# Reading a nanobody interface on bacterial ribosomal protein uS9

The target is the bacterial small ribosomal subunit protein uS9, and the binder is a nanobody; residues are numbered sequentially along each chain shown.

Target sequence: MNTISGRRKEATAVVRLTKGTGVVTVNKKSIDEYFGRDVAKMIVRQPLVLTKNAEAYDVDAKVQGGGSFGQAGAIRLAISKALLEENPELRAELKKAGYLTRDSRVKERKKVGLKKARKSPQFSKR

Starting nanobody sequence: QVQLVESGGGLVQAGGSLRLSCTASGRTSDIRQVAWFRQAPGKEREFLATVIWIGGSTYYMDSVKGRFTISRDKGKNTVYLQMDSLKPEDTAVYYCTAGENPNLILFYWGQGTQVTVSS

Backbone model:
Amino acid sequence: MNTISGRRKEATAVVRLTKGTGVVTVNKKSIDEYFGRDVAKMIVRQPLVLTKNAEAYDVDAKVQGGGSFGQAGAIRLAISKALLEENPELRAELKKAGYLTRDSRVKERKKVGLKKARKSPQFSKR
Amino acid sequence: QVQLVESGGGLVQAGGSLRLSCTASGRTSDIRQVAWFRQAPGKEREFLATVIWIGGSTYYMDSVKGRFTISRDKGKNTVYLQMDSLKPEDTAVYYCTAGENPNLILFYWGQGTQVTVSS
Repeated sequence: MNTISGRRKEATAVVRLTKGTGVVTVNKKSIDEYFGRDVAKMIVRQPLVLTKNAEAYDVDAKVQGGGSFGQAGAIRLAISKALLEENPELRAELKKAGYLTRDSRVKERKKVGLKKARKSPQFSKR
Repeated sequence: QVQLVESGGGLVQAGGSLRLSCTASGRTSDIRQVAWFRQAPGKEREFLATVIWIGGSTYYMDSVKGRFTISRDKGKNTVYLQMDSLKPEDTAVYYCTAGENPNLILFYWGQGTQVTVSS
């Protein structure tokens, strides 16, 4: 059983994926009991849904710090890393969706044009 | 700015079917994921199903898996929820929501459509 960590803003998460049916627990509670915001539950499931693994694994997550969005993001990152350990071929798909990055509002603003926006926009691919 | 409008709700007998529609307008090119939720009277909003825009992957909660099907029509900016084998406990206001980026700071919600399942 692999235990994989993720960090988002001030939140840290550790997850374990096991072969299963798609059960998700957070801090010993069902995901429904733990997150008071419905959106956080959707965020946690994103990498599993994207890779068509939502019913292939059970997720046991422990999380601390931050707010619910930060915690959901930390868990999402940890799940994405754990999926890569199970199947490295998922890297391109997870990376394209943005599930492998530790985003922040500052990094999000910079990412809107940042990686290729360091004042050198005249690549031929443009 | 994305606007979502749900439609297709109504009254149906237990065991029957309905198809809900969620039509998006405005800056729809920024949509990355659409989901269906419902809220029964006196209960918290419940996540039901989602479709991710890239690749079309779907996911369903156990309470509706096998009975509900989410699908997408890219040409019409519309997402559907086909609901079969309806039960009285499916009675609720059904909402669609759309997320703009993978970090999900911005979510748009529709006004909801009422589904009532009589026994």

Every structure and every outcome below is computed, not measured, and may not reflect real binding.

## CDR1 facing M42 and Q46

What should we expect from Q33E in CDR1? In the starting design, the binder's Q33 lies against the target's M42 and Q46 and forms a hydrogen bond with Q46. The mutation keeps a similar size but replaces a neutral amide with a negatively charged carboxylate.

The variant underperforms the starting design in silico, so Q33 stays. The model does not settle on a reliable position for E33, so there are no new contacts to compare. A plausible reading is that a charged group suits the neutral M42 and Q46 less well than the amide does.

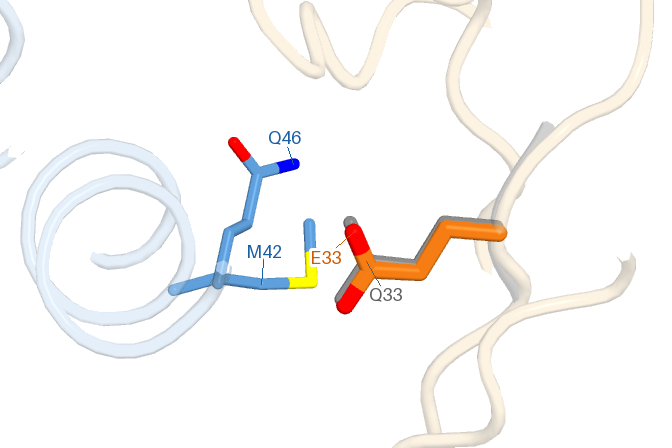
Close-up of Q33E laid onto the earlier design's pose, with the old side chain in gray, the new one in orange, and the target's M42 and Q46 in blue. In every panel, a dashed line is a polar contact in that particular model; some don't hold up in repeat predictions, and the text doesn't count them.

## CDR2 and CDR3 across the target's helices

What do four simultaneous mutations do: I54L in CDR2 together with N101R, P102G and I105D in CDR3? Beforehand, I54 only grazes the target's L50, and N101 makes slight contact with the target's E108. P102 lies against G98 and Y99 of the target, and its backbone hydrogen-bonds to R76. I105 has no lasting contact.

Predicted binding is far stronger, and I54L + N101R + P102G + I105D becomes the running best. The binding pose shifts. L54 now rests against the target's L50, E93 and K96. The side chain of R101 hydrogen-bonds to the backbone of K95 and K96 while also touching A97 and G98. The backbone of G102 keeps its bond to R76 and adds bonds to S104 and to the backbone of A97. D105 makes only light contact with F69, and the backbone of the binder's unchanged G55 gains a hydrogen bond to K52. The added contacts are consistent with the large gain, but the mutations came together, so none can be given the credit.

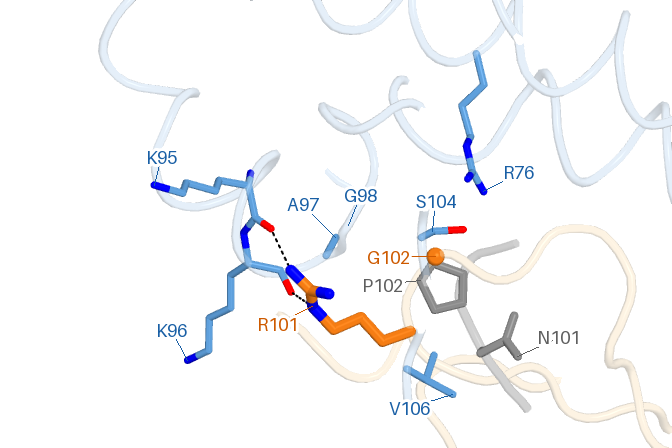
Close-up of N101R and P102G, with the target's R76, K95, K96, A97, G98, S104 and V106.

Now consider L104I, also in CDR3. L104 sits against the target's R8, I43 and G73. The mutation keeps the same number of carbons but moves the branch closer to the backbone. Does such a small change matter?

There is a predicted gain, and L104I joins the running best. I104 keeps the contacts with R8, I43 and G73 and adds F69, R76 and S104. Elsewhere, L54 reaches A97, and D105 forms a salt bridge with R8. Isoleucine's shape probably fills this largely hydrophobic site more fully than leucine's.

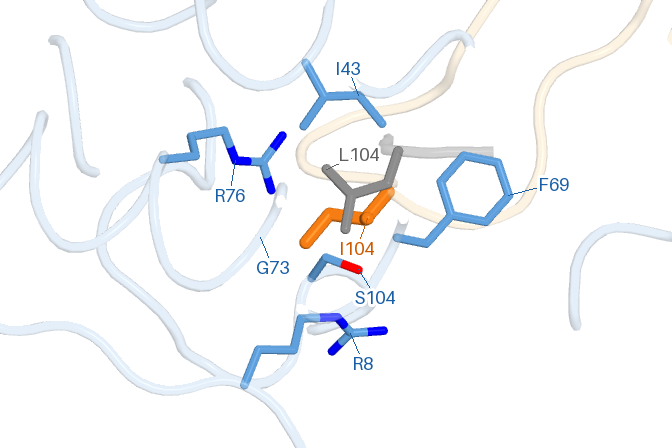
Close-up of L104I, with the target's R8, I43, F69, G73, R76 and S104.

Can a residue without a contact be put to work? E100 in CDR3 has no steady partner on the target. E100F replaces its negative charge with a large hydrophobic ring.

Predicted affinity falls sharply, and E100 is retained. F100 finds no steady partner either. The pose shifts: A35 gains contact with the target's M42, but L54 loses E93 and A97, and R101 loses its hydrogen bond to the backbone of K95. A bulky hydrophobic side chain with nothing to rest against may be a burden here, though the contacts alone do not prove it.

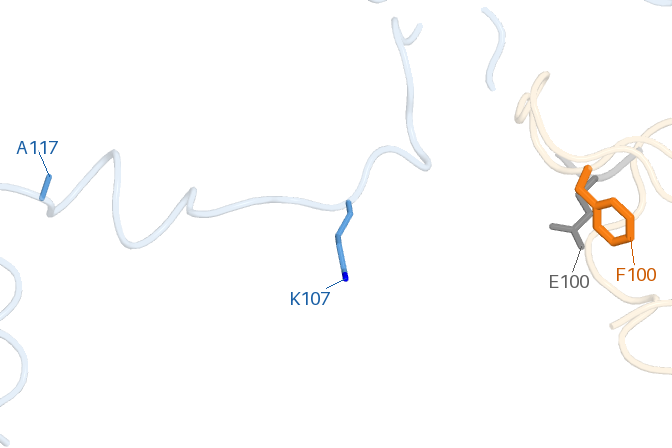
Close-up of E100F, with the target's K107 and A117.

What about enlarging an aromatic residue that is already in contact? F107 in CDR3 lies against the target's V39, M42 and I43. F107W keeps the aromatic character and adds a second ring.

The variant outperforms its predecessor in silico, and W107 enters the running best. W107 stays against V39 and M42 but no longer contacts I43. The pose shifts again, bringing the binder's A35 onto M42. The contact list is not clearly richer, so it explains the gain only in part; the larger aromatic surface may simply suit V39 and M42 better.

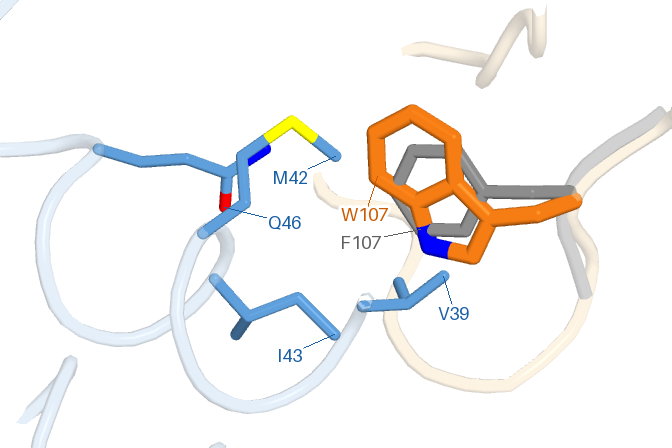
Close-up of F107W, with the target's V39, M42, I43 and Q46.

## CDR2 over V49 and L50

Would an aromatic ring also help at position 54? In the running best, L54 touches the target's L50, E93, K96 and A97. L54F keeps the side chain hydrophobic but makes it larger and flat.

Here the model gives a predicted loss, and L54 stays. F54 has no lasting contact with the target. The pose shifts, R101 gains contact with A97, and S57 no longer rests against L50. The ring is probably too bulky for the place leucine occupies.

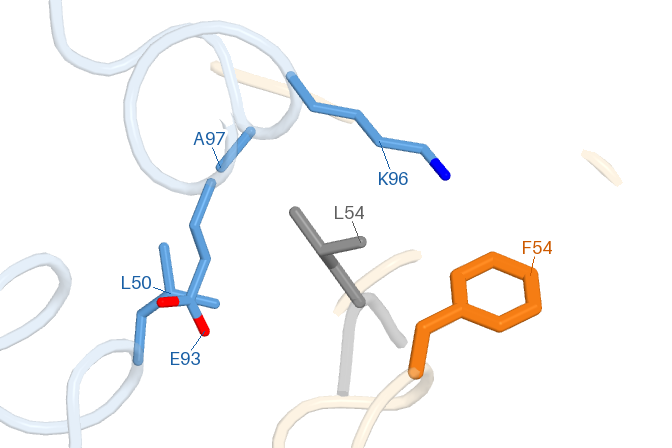
Close-up of L54F, with the target's L50, E93, K96 and A97.

How much do the hydrogen bonds of S57 contribute? Its side chain bonds to the backbone of the target's V49 and L50 and to K52, and it also lies against V49 and L50. S57A removes the hydroxyl and leaves a small methyl group.

Predicted binding is about the same, so the running best is unchanged. A57 keeps only its contact with V49, and the pose shifts. Because the hydrogen bonds disappear without a clear penalty, they seem to add little in this model.

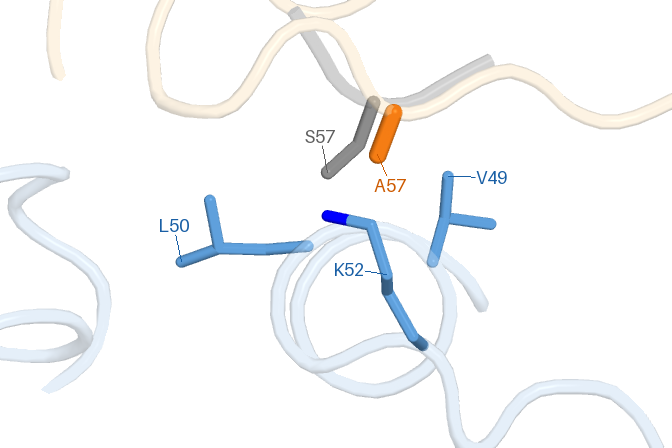
Close-up of S57A, with the target's V49, L50 and K52.

What follows from D30S + R32L + I52L + Y59F, two mutations in CDR1 and two in CDR2? D30 and R32 have no steady target contact. I52 lies against the target's V49 and L50, while Y59 covers R45, V49 and A54.

The combination brings a large predicted loss and is not carried forward. None of the four new side chains can be placed with confidence, so the contacts do not explain the result. Nor can the loss be assigned to one mutation: two charges, a side-chain shape and a hydroxyl all change at once.

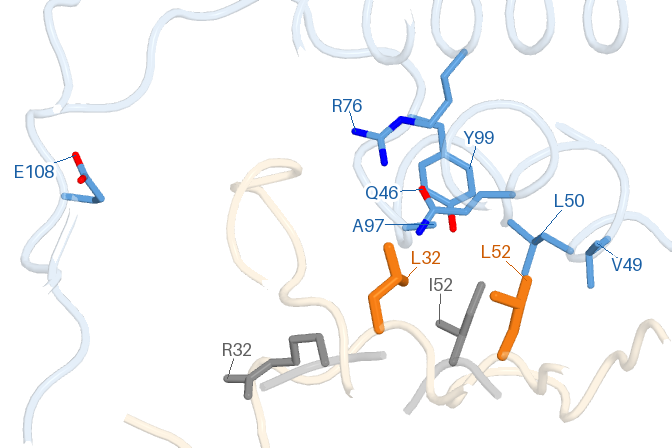
Close-up of R32L and I52L, with the target's Q46, V49, L50, R76, A97, Y99 and E108.

## Back to CDR1 and its CDR2 neighbor

If a charge was one way to change position 33, what does a hydrophobic side chain do there? Q33 touches the target's Q46 and hydrogen-bonds to it in the running best. Q33M gives up the amide for a flexible, nonpolar chain.

Predicted affinity falls far below that of the running best, and Q33 remains. M33 actually touches more residues, namely M42, Q46 and V49. Yet the pose shifts, and L54 loses L50, E93 and K96. The missing hydrogen bond to Q46 may matter, since methionine cannot replace the polar amide.

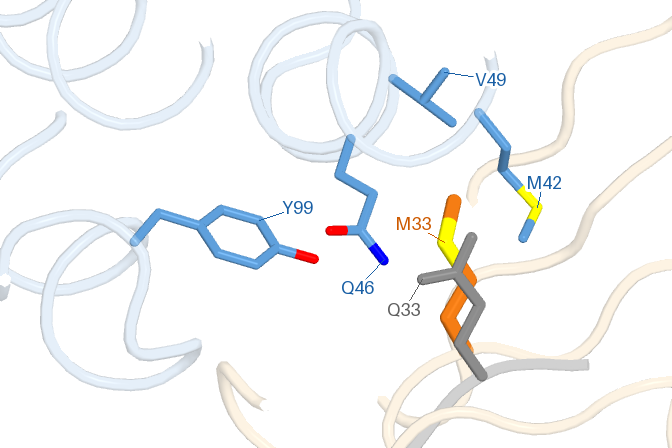
Close-up of Q33M, with the target's M42, Q46, V49 and Y99.

Does position 52 tolerate proline? I52 in CDR2 rests against the target's V49 and L50. I52P leaves a smaller nonpolar side chain and a more rigid backbone.

Predicted binding is much weaker, and I52 is kept. The model offers no dependable placement for P52, so the lost contacts cannot be traced. Proline's restricted backbone is a likely difficulty, and its smaller side chain would also offer less hydrophobic surface.

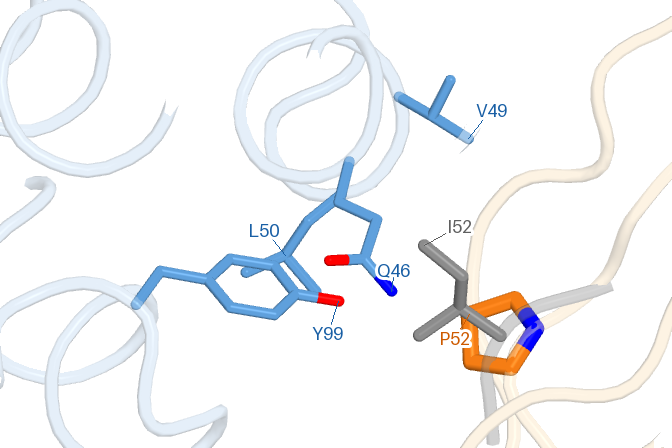
Close-up of I52P laid onto the earlier design's pose, with the target's Q46, V49, L50 and Y99.

## CDR3 against the hydrophobic helix face

What if proline replaces the aromatic residue at 107 instead? W107 lies against the target's V39 and M42. W107P removes both rings.

The variant underperforms in silico, leaving W107 in place. P107 has no steady contact, and the pose shifts. Some contacts appear: Q33 meets M42, the side chain of N103 hydrogen-bonds to Q46, and the backbone of N103 bonds to R76. Others vanish: A35 and F37 leave M42, and I104 leaves I43. Losing the broad aromatic surface over V39 and M42 probably costs more than the new polar contacts return.

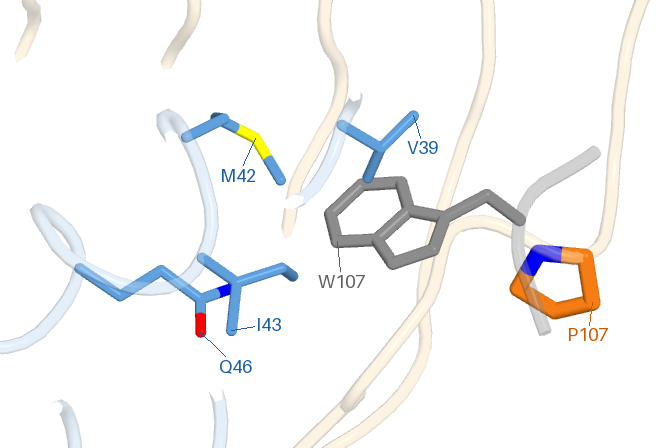
Close-up of W107P, with the target's V39, M42, I43 and Q46.

Could position 104 use an aromatic ring? I104 touches the target's R8, I43, F69, G73 and R76. I104Y brings a larger side chain with a polar hydroxyl.

It brings a large predicted loss, so I104 stays. Y104 has no reliable modelled position, which leaves the contacts silent. Its extra size is a reasonable suspect at a site where the compact isoleucine already touches five residues.

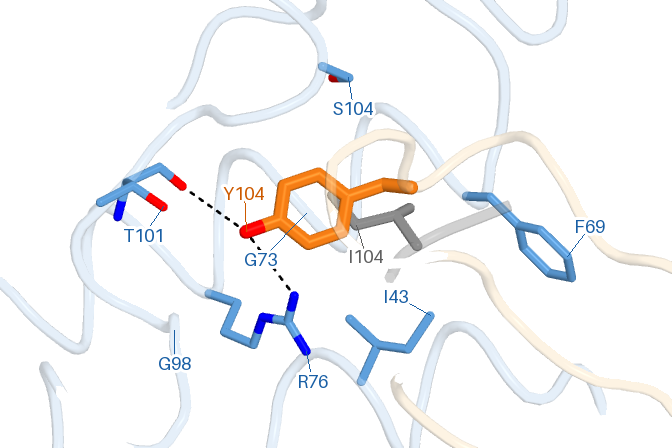
Close-up of I104Y, with the target's I43, F69, G73, R76, G98, T101 and S104.

## The R32 position in CDR1

Is R32 dispensable, given that it has no steady target contact? R32G removes its entire side chain, including the positive charge.

Predicted binding is weaker, and R32 is retained. G32 makes no steady contact either, but the pose shifts. I52 gains Q46, R101 gains A97, and W107 gains F69. Meanwhile F37 loses D38, L54 loses E93, and R101 loses its hydrogen bond to the backbone of K95. This mixed exchange does not settle the cause; glycine's added flexibility may disturb the loop.

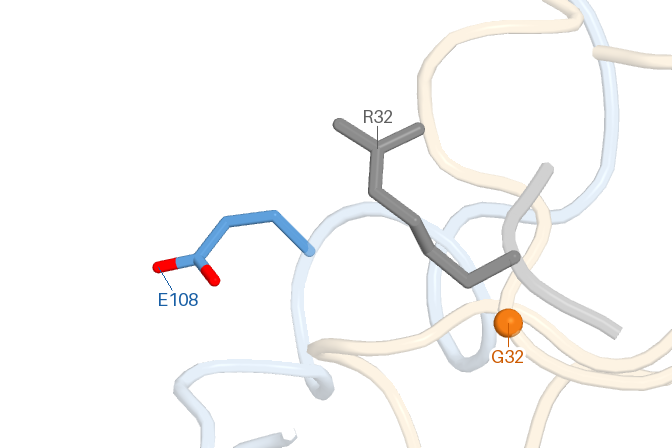
Close-up of R32G, with the target's E108.

## CDR3 at position 105

D105 forms salt bridges with the target's R8 and K9. What happens if D105T replaces the charge with a small, neutral side chain?

Predicted affinity barely moves, and the running best keeps D105. T105 loses both salt bridges but settles against F69. That contact may offset the lost charge pairing.

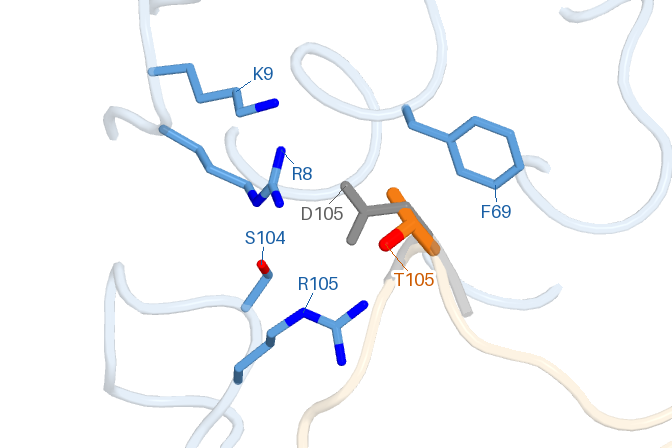
Close-up of D105T, with the target's R8, K9, F69, S104 and R105.

And if the shape is nearly preserved while the charge is removed, as in D105N? The starting point is the same pair of salt bridges to R8 and K9.

Again the prediction shows no clear change, and D105 stays. N105 has only light contact with R8 and F69. Together with the threonine variant, this suggests that the negative charge is not essential here in the model.

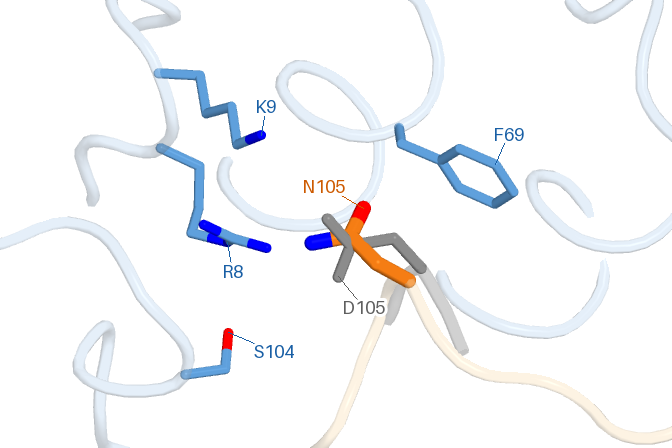
Close-up of D105N, with the target's R8, K9, F69 and S104.

## The whole interface

The overall best design carries I54L + N101R + P102G + I105D + L104I + F107W, and its predicted binding is far stronger than that of the starting design.

Final nanobody sequence: QVQLVESGGGLVQAGGSLRLSCTASGRTSDIRQVAWFRQAPGKEREFLATVIWLGGSTYYMDSVKGRFTISRDKGKNTVYLQMDSLKPEDTAVYYCTAGERGNIDLWYWGQGTQVTVSS

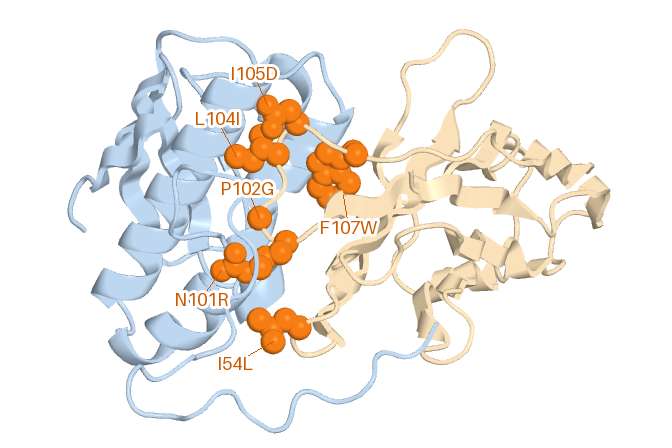
The whole final complex, with the target in pale blue, the binder in pale orange, and the side chains that differ from the start as orange spheres.

## What this target wants from a binder

The predictions favor a hydrophobic core with polar contacts around it. At 107, a broad aromatic residue over the target's V39 and M42 is preferred: tryptophan outperforms both phenylalanine and proline. At 104, near I43, F69 and G73, compact isoleucine does better than leucine or tyrosine.

In CDR2, isoleucine at 52 suits V49 and L50 better than proline; leucine there was tried only within a losing combination. Leucine at 54 is favored over phenylalanine beside L50 and A97. Position 57 accepts serine or alanine about equally.

At 33, the predictions favor glutamine's neutral, polar side chain near Q46 over glutamate or methionine. R101 and G102 accompany the largest gain through hydrogen bonds around R76 and K95 to A97, but their separate contributions remain unknown. At 105, aspartate, asparagine and threonine perform alike, so a salt bridge to R8 and K9 looks optional.

The predictions advise against adding bulk at 54 or 104, proline at 52 or 107, and a hydrophobic ring at 100. They also caution against treating residues without contacts as free to change: E100F and R32G both bring predicted losses. Finally, more contacts at one position do not guarantee a better design, as Q33M shows when it gains neighbors while L54 loses its own.